The target is 3-deoxy-D-manno-octulosonic acid kinase from Arenimonas.

Target sequence: MGIAAAALQTQPFRDERGAGAIVFDRARLPQASAAWLDSAHWNDAAEPVARGGRGAAWFVSGDFGQAVLRHYRRGGLAARFSADRYLWLGEARVRSLAEFHLMSELHAAGLRVPAPLLAGYWREGLGYRAAILVERIEGARPFSEWLAQPASPVWEAAGLSIAHLHHAGVEHADLNANNLLVDPLGRVWIIDFDRGVRRAPESGWREANLRRLARSLAKLSRGGSSEWERGFARLRTAYENAFLHAADHLARGKDRA

Starting minibinder sequence: MTKLEQFIKEYEEQFKIQAKIHGEKLYDDNGGDATPRDIGNMLDDFFNTMVVIFLDLMEEYFG

Predicted complex (target, then binder):
């Protein structure tokens, strides 16, 4: 935890979008530019993410490899209003920076969370706009593609990844099937840590996260088979076993002092 | 109707629209199982959206 934090660099800037700051991990990006958080910087090299919704995400590549650029944007707001503007309540409350720091900690701890590369914001009066650049998981596909494959080991892999997240004390703000990606090796990655929070791993909110995921799976399966329920049962069994194992290991470790 | 009255009327209209959108999203995401934290997060999103609408309308009506 401390080593990853020590490599982070915050850098103020001003450009035609306004004044702001970026944060990046020098161990991963020796240098960075606020320009990389603007989709126009990438021009034809930026490929819109068809599944990202709201037209606010792009696949990009550079010396850092493959990444996803995401502009923070709310849905359901008419075009005449500033859907990408957020209330300024100080730098500590900037959504992109908070997500960057949380993801950095989780990734450094070895969890299946993509590495954040760069995050930033631009001030505008009482508000700000924000963006984040995150590692792209090569070949990853949405977890929803496994709804009809309840025997697949990806269900257990999802349970394992969520158990490790919860044991680390992170309440996901929107744990749903669209925020789970499956890589070519069958590992399950958790994405979208906007508004995630650190909490003691109490059973109440952990169960609420799992119920939200179950509701998402049920919704995606509407009109189809209920095979996902058998998969989810495997997910839950793997989750419970992994969570108990992590707790046992920690308790034995403390006793060895 | 004065500019201020038009502003207030339009803001109230947007309040109703956004309340419906945010309430529907909360239900779509959680059904009857929303936690106090889920409700708080939705209310925070709703409040911040309405602040942005307020600022945009202020500029539109009062430049």
């Amino acid at each position: 935890m401390g080593i990853a934090a020590a490599a982070l660099q915050t850098q103020p800037f001003r450009d035609e979008r306004g004044a702001g700051a970026i944060v990046f991990d020098r161990a991963r990006l020796p240098q960075a530019s606020a320009a990389w958080l603007d989709s126009a910087h990438w021009n034809d090299a930026a490929e819109p993410v068809a599944r990202g919704g709201r037209g606010a995400a792009w696949f990009v590549s550079g010396d850092f490899g493959q990444a996803v650029l995401r502009h923070y944007r709310r849905g359901g707001l008419a075009a005449r209003f500033s859907a990408d503007r957020y209330l300024w309540l100080g730098e500590a409350r900037v959504r992109s920076l908070a997500e960057f720091h949380l993801m950095s900690e989780l990734h450094a701890a070895g969890l299946r969370v993509p590495a954040p590369l760069l995050a930033g914001y631009w001030r505008e009066g009482l508000g700000y706009r924000a963006a984040i650049l995150v590692e792209r998981i090569e070949g990853a596909r949405p977890f929803s593609e496994w709804l009809a494959q309840p025997a697949s080991p990806v269900w257990e892999a999802a349970g394992l990844s969520i158990a490790h997240l919860h044991h680390a004390g992170v309440e996901h703000a929107d744990l749903n099937a669209n925020n789970l990606l499956v890589d070519p090796l069958g590992r399950v990655w958790i994405i979208d840590f906007d508004r995630g929070v650190r909490r003691a791993p109490e059973s109440g909110w952990r169960e609420a996260n799992l119920r939200r995921l179950a509701r998402s799976l049920a919704k995606l399966s509407r009109g189809g088979s209920s095979e996902w329920e058998r998969g989810f049962a495997r997910l839950r069994t793997a989750y419970e076993n992994a969570f108990l194992h992590a707790a046992d290991h920690l308790a034995r470790g403390k006793d060895r002092a | 109707m004065t500019k201020l009255e038009q502003f207030i009327k339009e803001y109230e209209e947007q309040f109703k629209i956004q309340a419906k959108i945010h309430g529907e999203k909360l239900y779509d995401d959680n059904g009857g199982d929303a936690t106090p934290r889920d409700i708080g997060n939705m209310l925070d999103d709703f409040f911040n959206t309405m602040v942005v609408i307020f600022l945009d309308l202020m500029e539109e009506y009062f430049g």

All the structures and binding outcomes here come from computation, and none has been measured.

## Mutant 1: position 60

With the starting binder as the baseline, changing glutamate 60 to phenylalanine sharply lowers predicted affinity. Glu60, on the binder's second helix, forms a salt bridge with Arg80 in a target loop. An uncharged ring cannot replace that pairing, which may explain the drop, though the mutant's placement is too uncertain to read new contacts from.

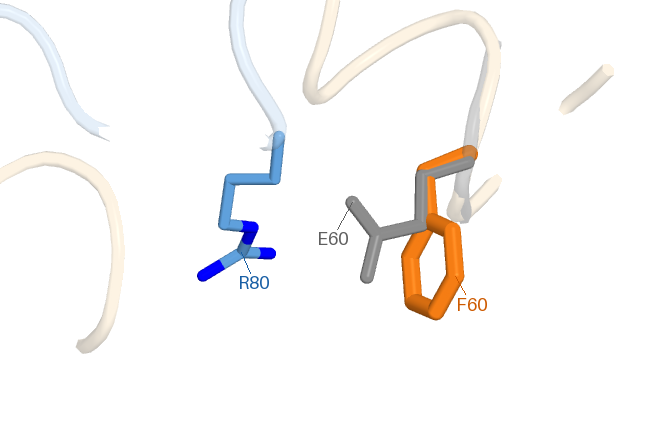
Glutamate 60 to phenylalanine, overlaid on the earlier pose, with the old side chain gray, the new one orange and the target's Arg80 blue. In every panel, a dashed line is a polar contact in that particular model; the description keeps to bonds found in a majority of the models.

## Mutant 2: positions 30, 39 and 59

Modelled with the target, the mutant combining asparagine 30 to histidine, isoleucine 39 to threonine and glutamate 59 to lysine appears to bind more strongly. On the binder's first helix, His30 rests against the target's Arg212, where Asn30 made a hydrogen bond. Positions 39 and 59 make no lasting contact before or after.

Elsewhere, the binder's Asn48 picks up the target's Leu87, while its Asp38 loses a salt bridge to Arg212. No single edit can take the credit, and all three carry forward into the running best.

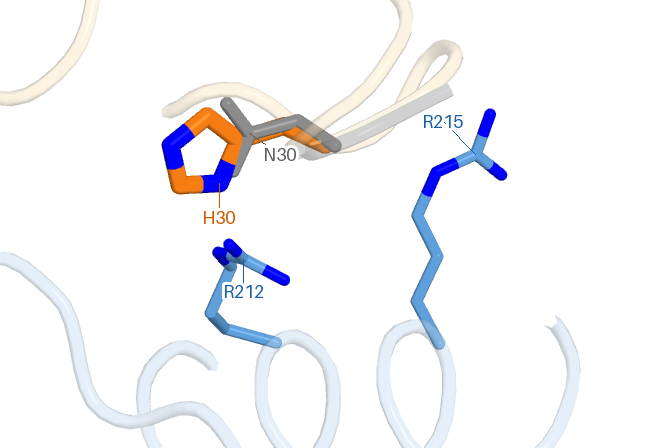
Asparagine 30 to histidine, with the target's Arg212 and Arg215.

## Mutant 3: position 53

According to the structural model, isoleucine 53 to phenylalanine decreases binding. Ile53 nestles against the target's Leu77 and Phe81, whereas the ring reaches only Phe81. Both side chains are hydrophobic, so shape is the likely difference: branched isoleucine seems to fit this patch better.

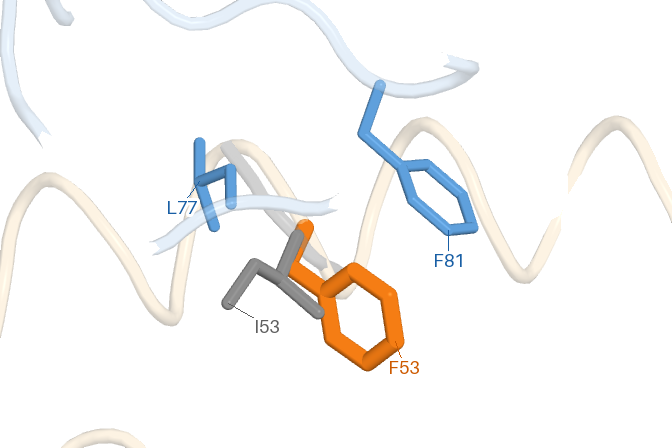
Isoleucine 53 to phenylalanine, with the target's Leu77 and Phe81.

## Mutant 4: positions 47 and 49

The mutant with phenylalanine 47 to methionine and threonine 49 to arginine is predicted to bind less avidly than the running best. Met47 leans on the target's Leu87, which Phe47 only grazed. But Arg49 gives up threonine's hydrogen bond and close contact with the target's Arg74, and the binder settles in a different pose. A long, positive side chain is plausibly a poor neighbour for that arginine.

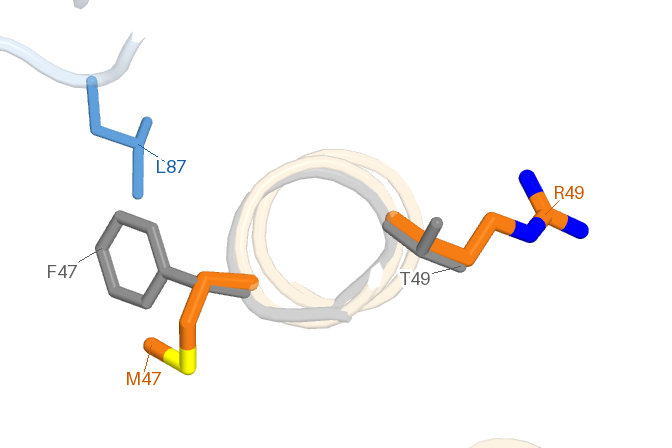
Threonine 49 to arginine and phenylalanine 47 to methionine, with the target's Leu87 and the old binder overlaid on the new pose.

## Mutant 5: positions 10, 57 and 60

With glutamate 10 to valine, leucine 57 to isoleucine and glutamate 60 to lysine, the binder is predicted to engage the target less readily. Ile57 keeps leucine's contact with the target's Phe81. Both glutamates, however, formed salt bridges with the target's Arg80: Val10 now just brushes it, and Lys60 has no stable partner. Losing the negative charge around Arg80 is the likeliest cost.

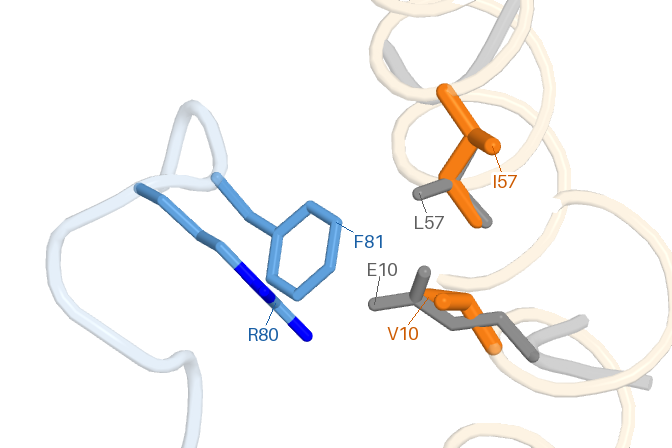
Leucine 57 to isoleucine and glutamate 10 to valine, with the target's Arg80 and Phe81.

## Mutant 6: position 52

Here valine 52 to phenylalanine raises predicted binding. Val52, on the second helix, touches the target's Ser82 and Arg85. The ring leaves Ser82 but spreads across Arg85, Tyr86, Leu87 and Gly127, probably burying surface that valine is too small to reach. That seems to outweigh the contacts the binder's Asn48 and Thr49 lose with the target's Arg74. Phe52 joins the running best.

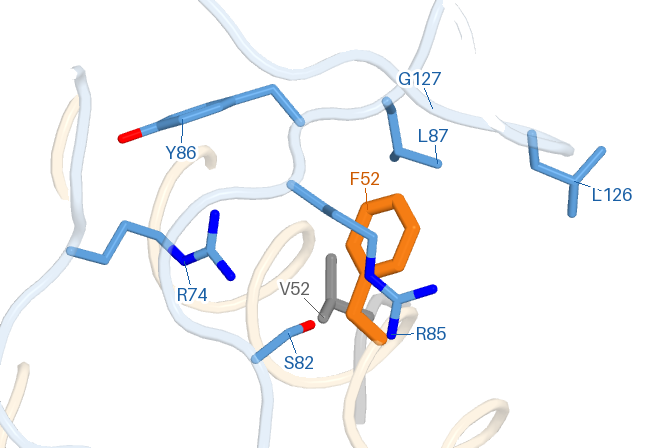
Valine 52 to phenylalanine, with target residues including Ser82, Arg85, Tyr86, Leu87 and Gly127.

## Mutant 7: positions 57 and 60

Against the running best, leucine 57 to glutamate with glutamate 60 to tyrosine greatly lowers computed affinity. Glu57 gives up leucine's hydrophobic contact with the target's Phe81, and Tyr60 forfeits the salt bridge to its Arg80. The binder's Gln18, Ile53 and Asp56 also lose contacts along this loop. Moving the acid about one helical turn apparently fails to rescue the pairing.

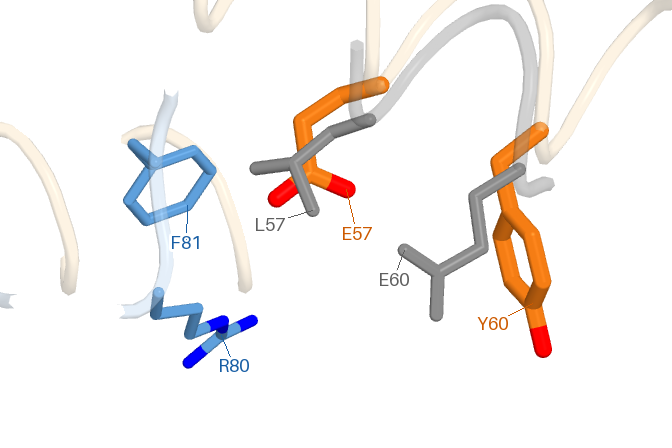
Leucine 57 to glutamate and glutamate 60 to tyrosine, with the target's Arg80 and Phe81.

## Mutant 8: positions 38 and 52

In the modelled complex, aspartate 38 to asparagine with phenylalanine 52 to threonine gives a seemingly weaker binder. Asp38 only skimmed the target's Ala173, so little visible contact is lost there. Thr52 touches the target's Ser82 and hydrogen bonds to Arg74 and the Arg85 backbone, but these polar links apparently do not make up for the ring's broad coverage.

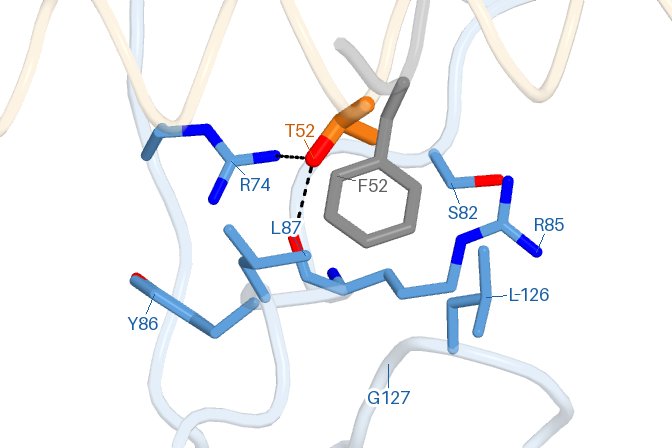
Phenylalanine 52 to threonine, with target residues including Arg74, Ser82 and Arg85.

## Mutant 9: position 56

The model suggests that aspartate 56 to alanine leaves binding essentially unaffected. Ala56 still touches the target's Phe81 but loses a hydrogen bond to the Ser82 backbone and a salt bridge to Arg85. Polar contacts compete with water, so these may have added little overall. The running best keeps Asp56.

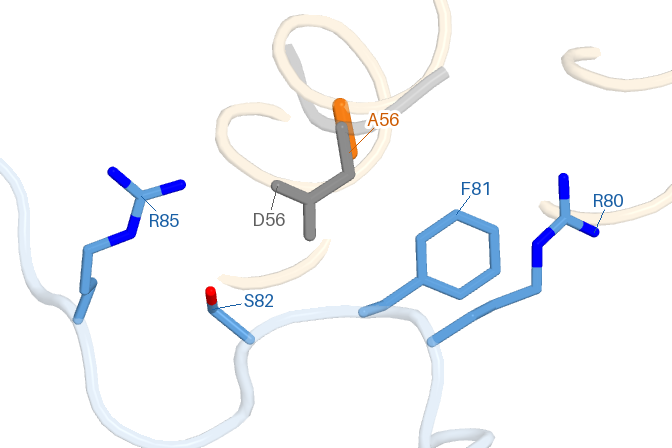
Aspartate 56 to alanine, with the target's Arg80, Phe81, Ser82 and Arg85.

## Mutant 10: positions 6 and 30

The mutant with glutamine 6 to glutamate and histidine 30 to asparagine is expected to bind about as well as the running best. Position 6 stays out of the interface. Asn30 hydrogen bonds to the target's Arg212 and, through the backbone, Arg215, while the binder's Asp38 regains its salt bridge to Arg212. This hints that histidine was not essential to the gain in mutant 2. Neither edit is kept.

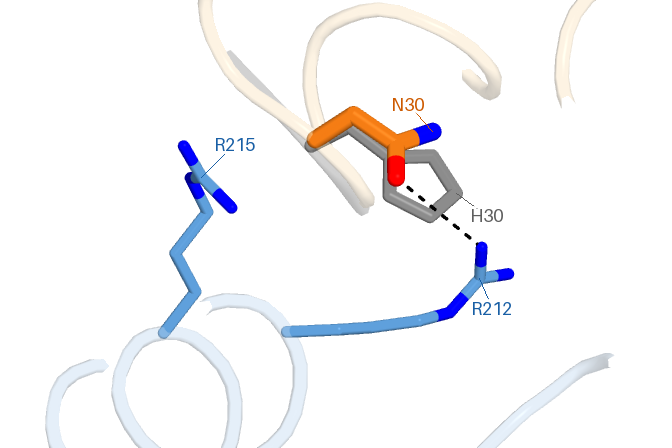
Histidine 30 to asparagine, with the target's Arg212 and Arg215.

## Mutant 11: positions 37 and 52

Given arginine 37 to isoleucine and phenylalanine 52 to methionine, the binder is predicted to bind less readily. Ile37 touches the target's Glu171 and Arg199 but cannot keep arginine's salt bridge to Glu171, an acid that the binder's Asp38 now sits uncomfortably near. Met52 covers the target's Arg85, Tyr86 and Leu87 but misses Gly127. Either edit could be responsible.

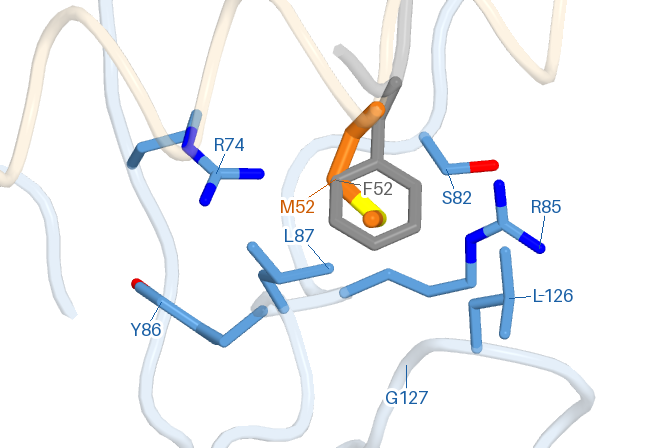
Phenylalanine 52 to methionine, with target residues including Arg85, Tyr86, Leu87 and Gly127.

## Mutant 12: positions 41 and 45

Here asparagine 41 to leucine with aspartate 45 to glutamate raises computed binding. Leu41 retains the backbone hydrogen bond and contact with the target's Arg195, and adds a hydrophobic touch on Ala173. Glu45 keeps the salt bridges to the target's Arg95 and Arg195 and, being one carbon longer, also lies against Arg74.

Each edit adds contact while preserving what was there, which may explain the gain even though the binder's Asp33 loses a salt bridge to the target's Arg211. Both enter the running best.

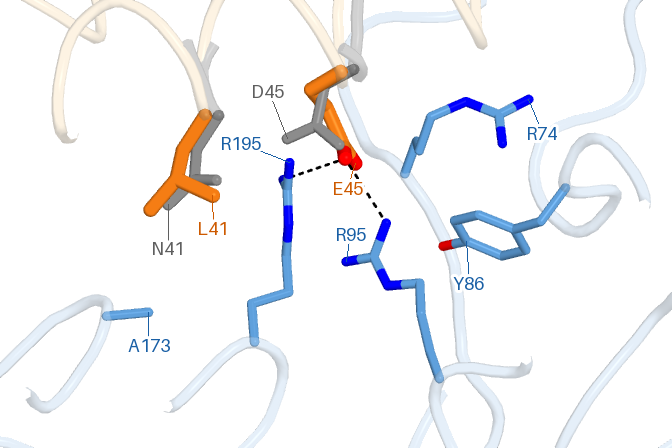
Aspartate 45 to glutamate and asparagine 41 to leucine, with the target's Arg74, Tyr86, Arg95, Ala173 and Arg195.

## Mutant 13: positions 37 and 52

Relative to the running best, arginine 37 to tyrosine with phenylalanine 52 to tyrosine steeply lowers predicted affinity. Tyr37 rests on the target's Arg199, abandoning the salt bridge to Glu171, a hydrogen bond to the Arg195 backbone and contact with Val197. Tyr52 keeps most of phenylalanine's footprint and hydrogen bonds to the target's Gly127 backbone. Suspicion falls on position 37, though the added hydroxyl at 52 is not tested alone.

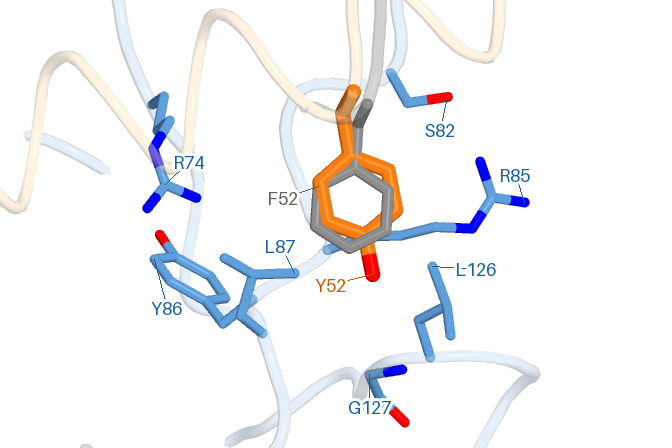
Phenylalanine 52 to tyrosine, with target residues including Arg85, Tyr86, Leu87 and Gly127.

## Mutant 14: positions 44 and 52

Modelled in complex, the mutant with aspartate 44 to leucine and phenylalanine 52 to methionine looks like a much weaker binder. Asp44 formed a salt bridge with the target's Arg195, and leucine finds nothing to hold in its place. Met52 again misses the target's Gly127, and the binder's Asp29 and His30 no longer lie snugly against the target's Arg212. The lost charge pair probably contributes, alongside the lost ring.

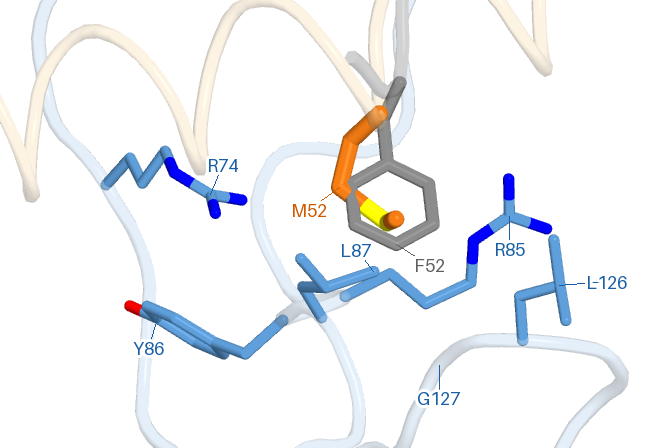
Phenylalanine 52 to methionine, with the target's Arg74, Arg85, Tyr86, Leu87, Leu126 and Gly127.

## Mutant 15: positions 41 and 48

According to the model, leucine 41 to lysine with asparagine 48 to glutamine leaves binding about the same. Lys41 keeps leucine's hold on the target's Arg195 and hydrogen bonds to the Ala173 backbone. Asn48 bonded to the backbone of the target's Arg85 and Leu87; Gln48 keeps the Leu87 bond and reaches Arg74 instead of Arg85. These look like even trades, and the running best stays unchanged.

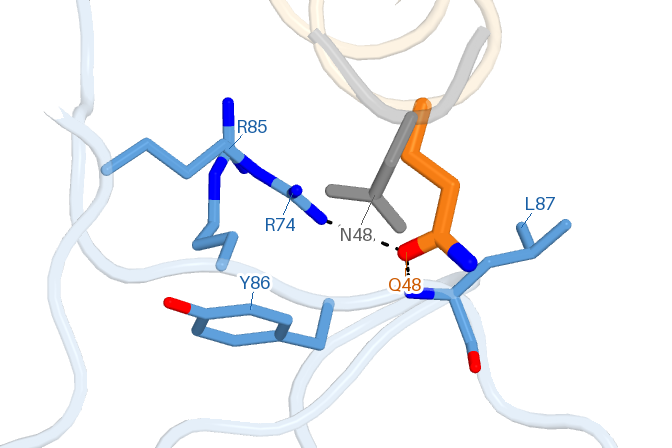
Asparagine 48 to glutamine, with the target's Arg74, Arg85, Tyr86 and Leu87.

## Mutant 16: positions 21, 41 and 48

The mutant with isoleucine 21 to phenylalanine, leucine 41 to glutamine and asparagine 48 to leucine is predicted to bind far less avidly than the running best. Phe21 extends isoleucine's contact with the target's Gly76 to Gly75. But Gln41 hardly meets the target's Arg195, and Leu48, while touching its Leu87, has no polar group to bond to the loop's backbone. Those losses plausibly matter, though the edits cannot be separated.

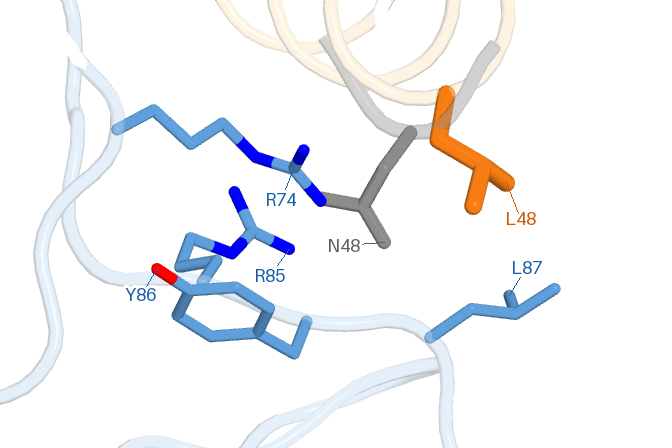
Asparagine 48 to leucine, with the target's Arg74, Arg85, Tyr86 and Leu87.

## Mutant 17: positions 10 and 14

With glutamate 10 to phenylalanine and glutamine 14 to valine, the binder is expected to bind much less readily. On the first helix, Glu10 paired with the target's Arg80 and Gln14 lay against its Phe81. The model cannot place this mutant reliably, so the new contacts are unknown, but once again a drop accompanies the removal of an acid beside Arg80.

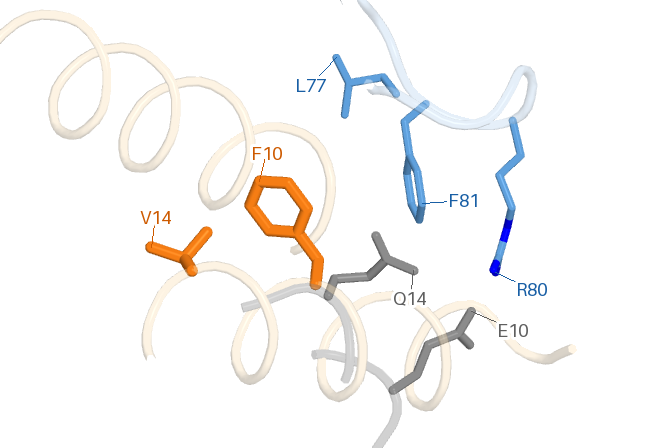
Glutamate 10 to phenylalanine and glutamine 14 to valine, overlaid on the earlier pose, with the target's Leu77, Arg80 and Phe81.

## Mutant 18: positions 27 and 41

Here tyrosine 27 to alanine with leucine 41 to alanine lowers predicted binding. Position 27 hydrogen bonds to the target's Arg215 through its backbone, so alanine preserves that link. Ala41 loses the target's Ala173 and scarcely reaches Arg195, and the binder's Glu45 slips off the target's Arg74. Lost bulk at 41 is the visible suspect, though Tyr27 could also support the binder's fold.

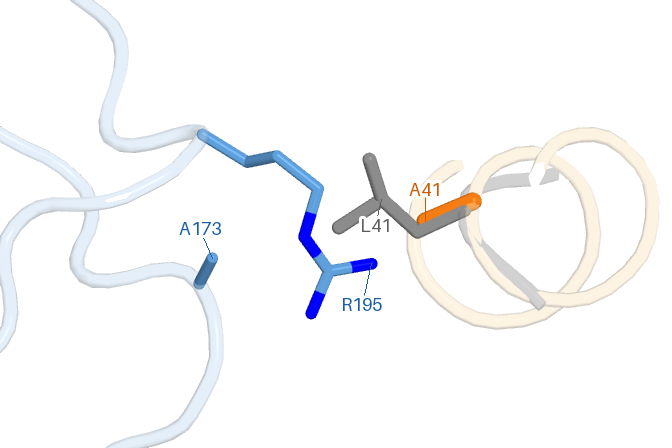
Leucine 41 to alanine, with the target's Ala173 and Arg195.

## What this target wants

The best design overall is mutant 12, which carries His30, Thr39, Leu41, Glu45, Phe52 and Lys59. It is predicted to bind far better than the start, with a confidently modelled interface.

Final sequence: MTKLEQFIKEYEEQFKIQAKIHGEKLYDDHGGDATPRDTGLMLDEFFNTMVFIFLDLMKEYFG

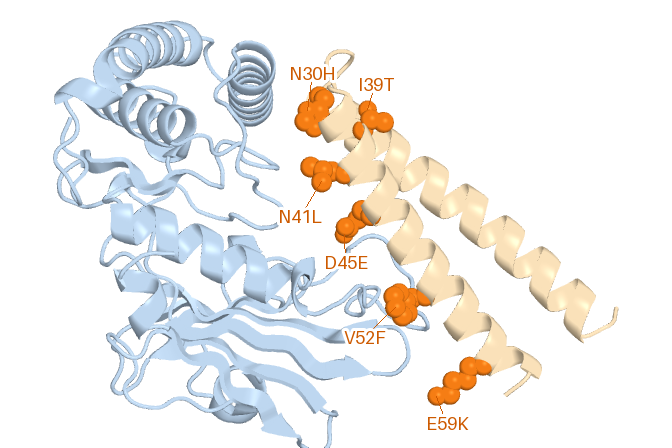
The final complex, with the target pale blue, the binder pale orange and side chains that differ from the start as orange spheres.

The site is rich in arginine, and the predictions favor well-placed acids on the binder: Glu10 and Glu60 for the target's Arg80, Asp44 for Arg195, and Glu45 for Arg95 and Arg195. The binder's Arg37 supplies the opposite charge for the target's Glu171. Not every salt bridge counts equally, since the binder's Asp56 appears dispensable.

They also favor hydrophobic side chains matched to each patch. Phe52, the only gain traced to a single edit, covers the target's Arg85 to Leu87 and Gly127. Ile53 fits the target's Leu77 and Phe81, with Leu57 beside it on Phe81.

Binder position 41 seems to do best with leucine or lysine spanning the target's Ala173 and Arg195. Position 48 suits an amide that can bond to the target's backbone, and 49 a small, polar threonine near the target's Arg74. Position 30 accepts histidine or asparagine.

The predictions argue against removing the acids at binder positions 10, 44 and 60 or the arginine at 37. They also disfavor giving up Phe52, and putting arginine at 49 or phenylalanine at 53. Most of these warnings come from combined edits, and the cleanest evidence is at 53 and 60.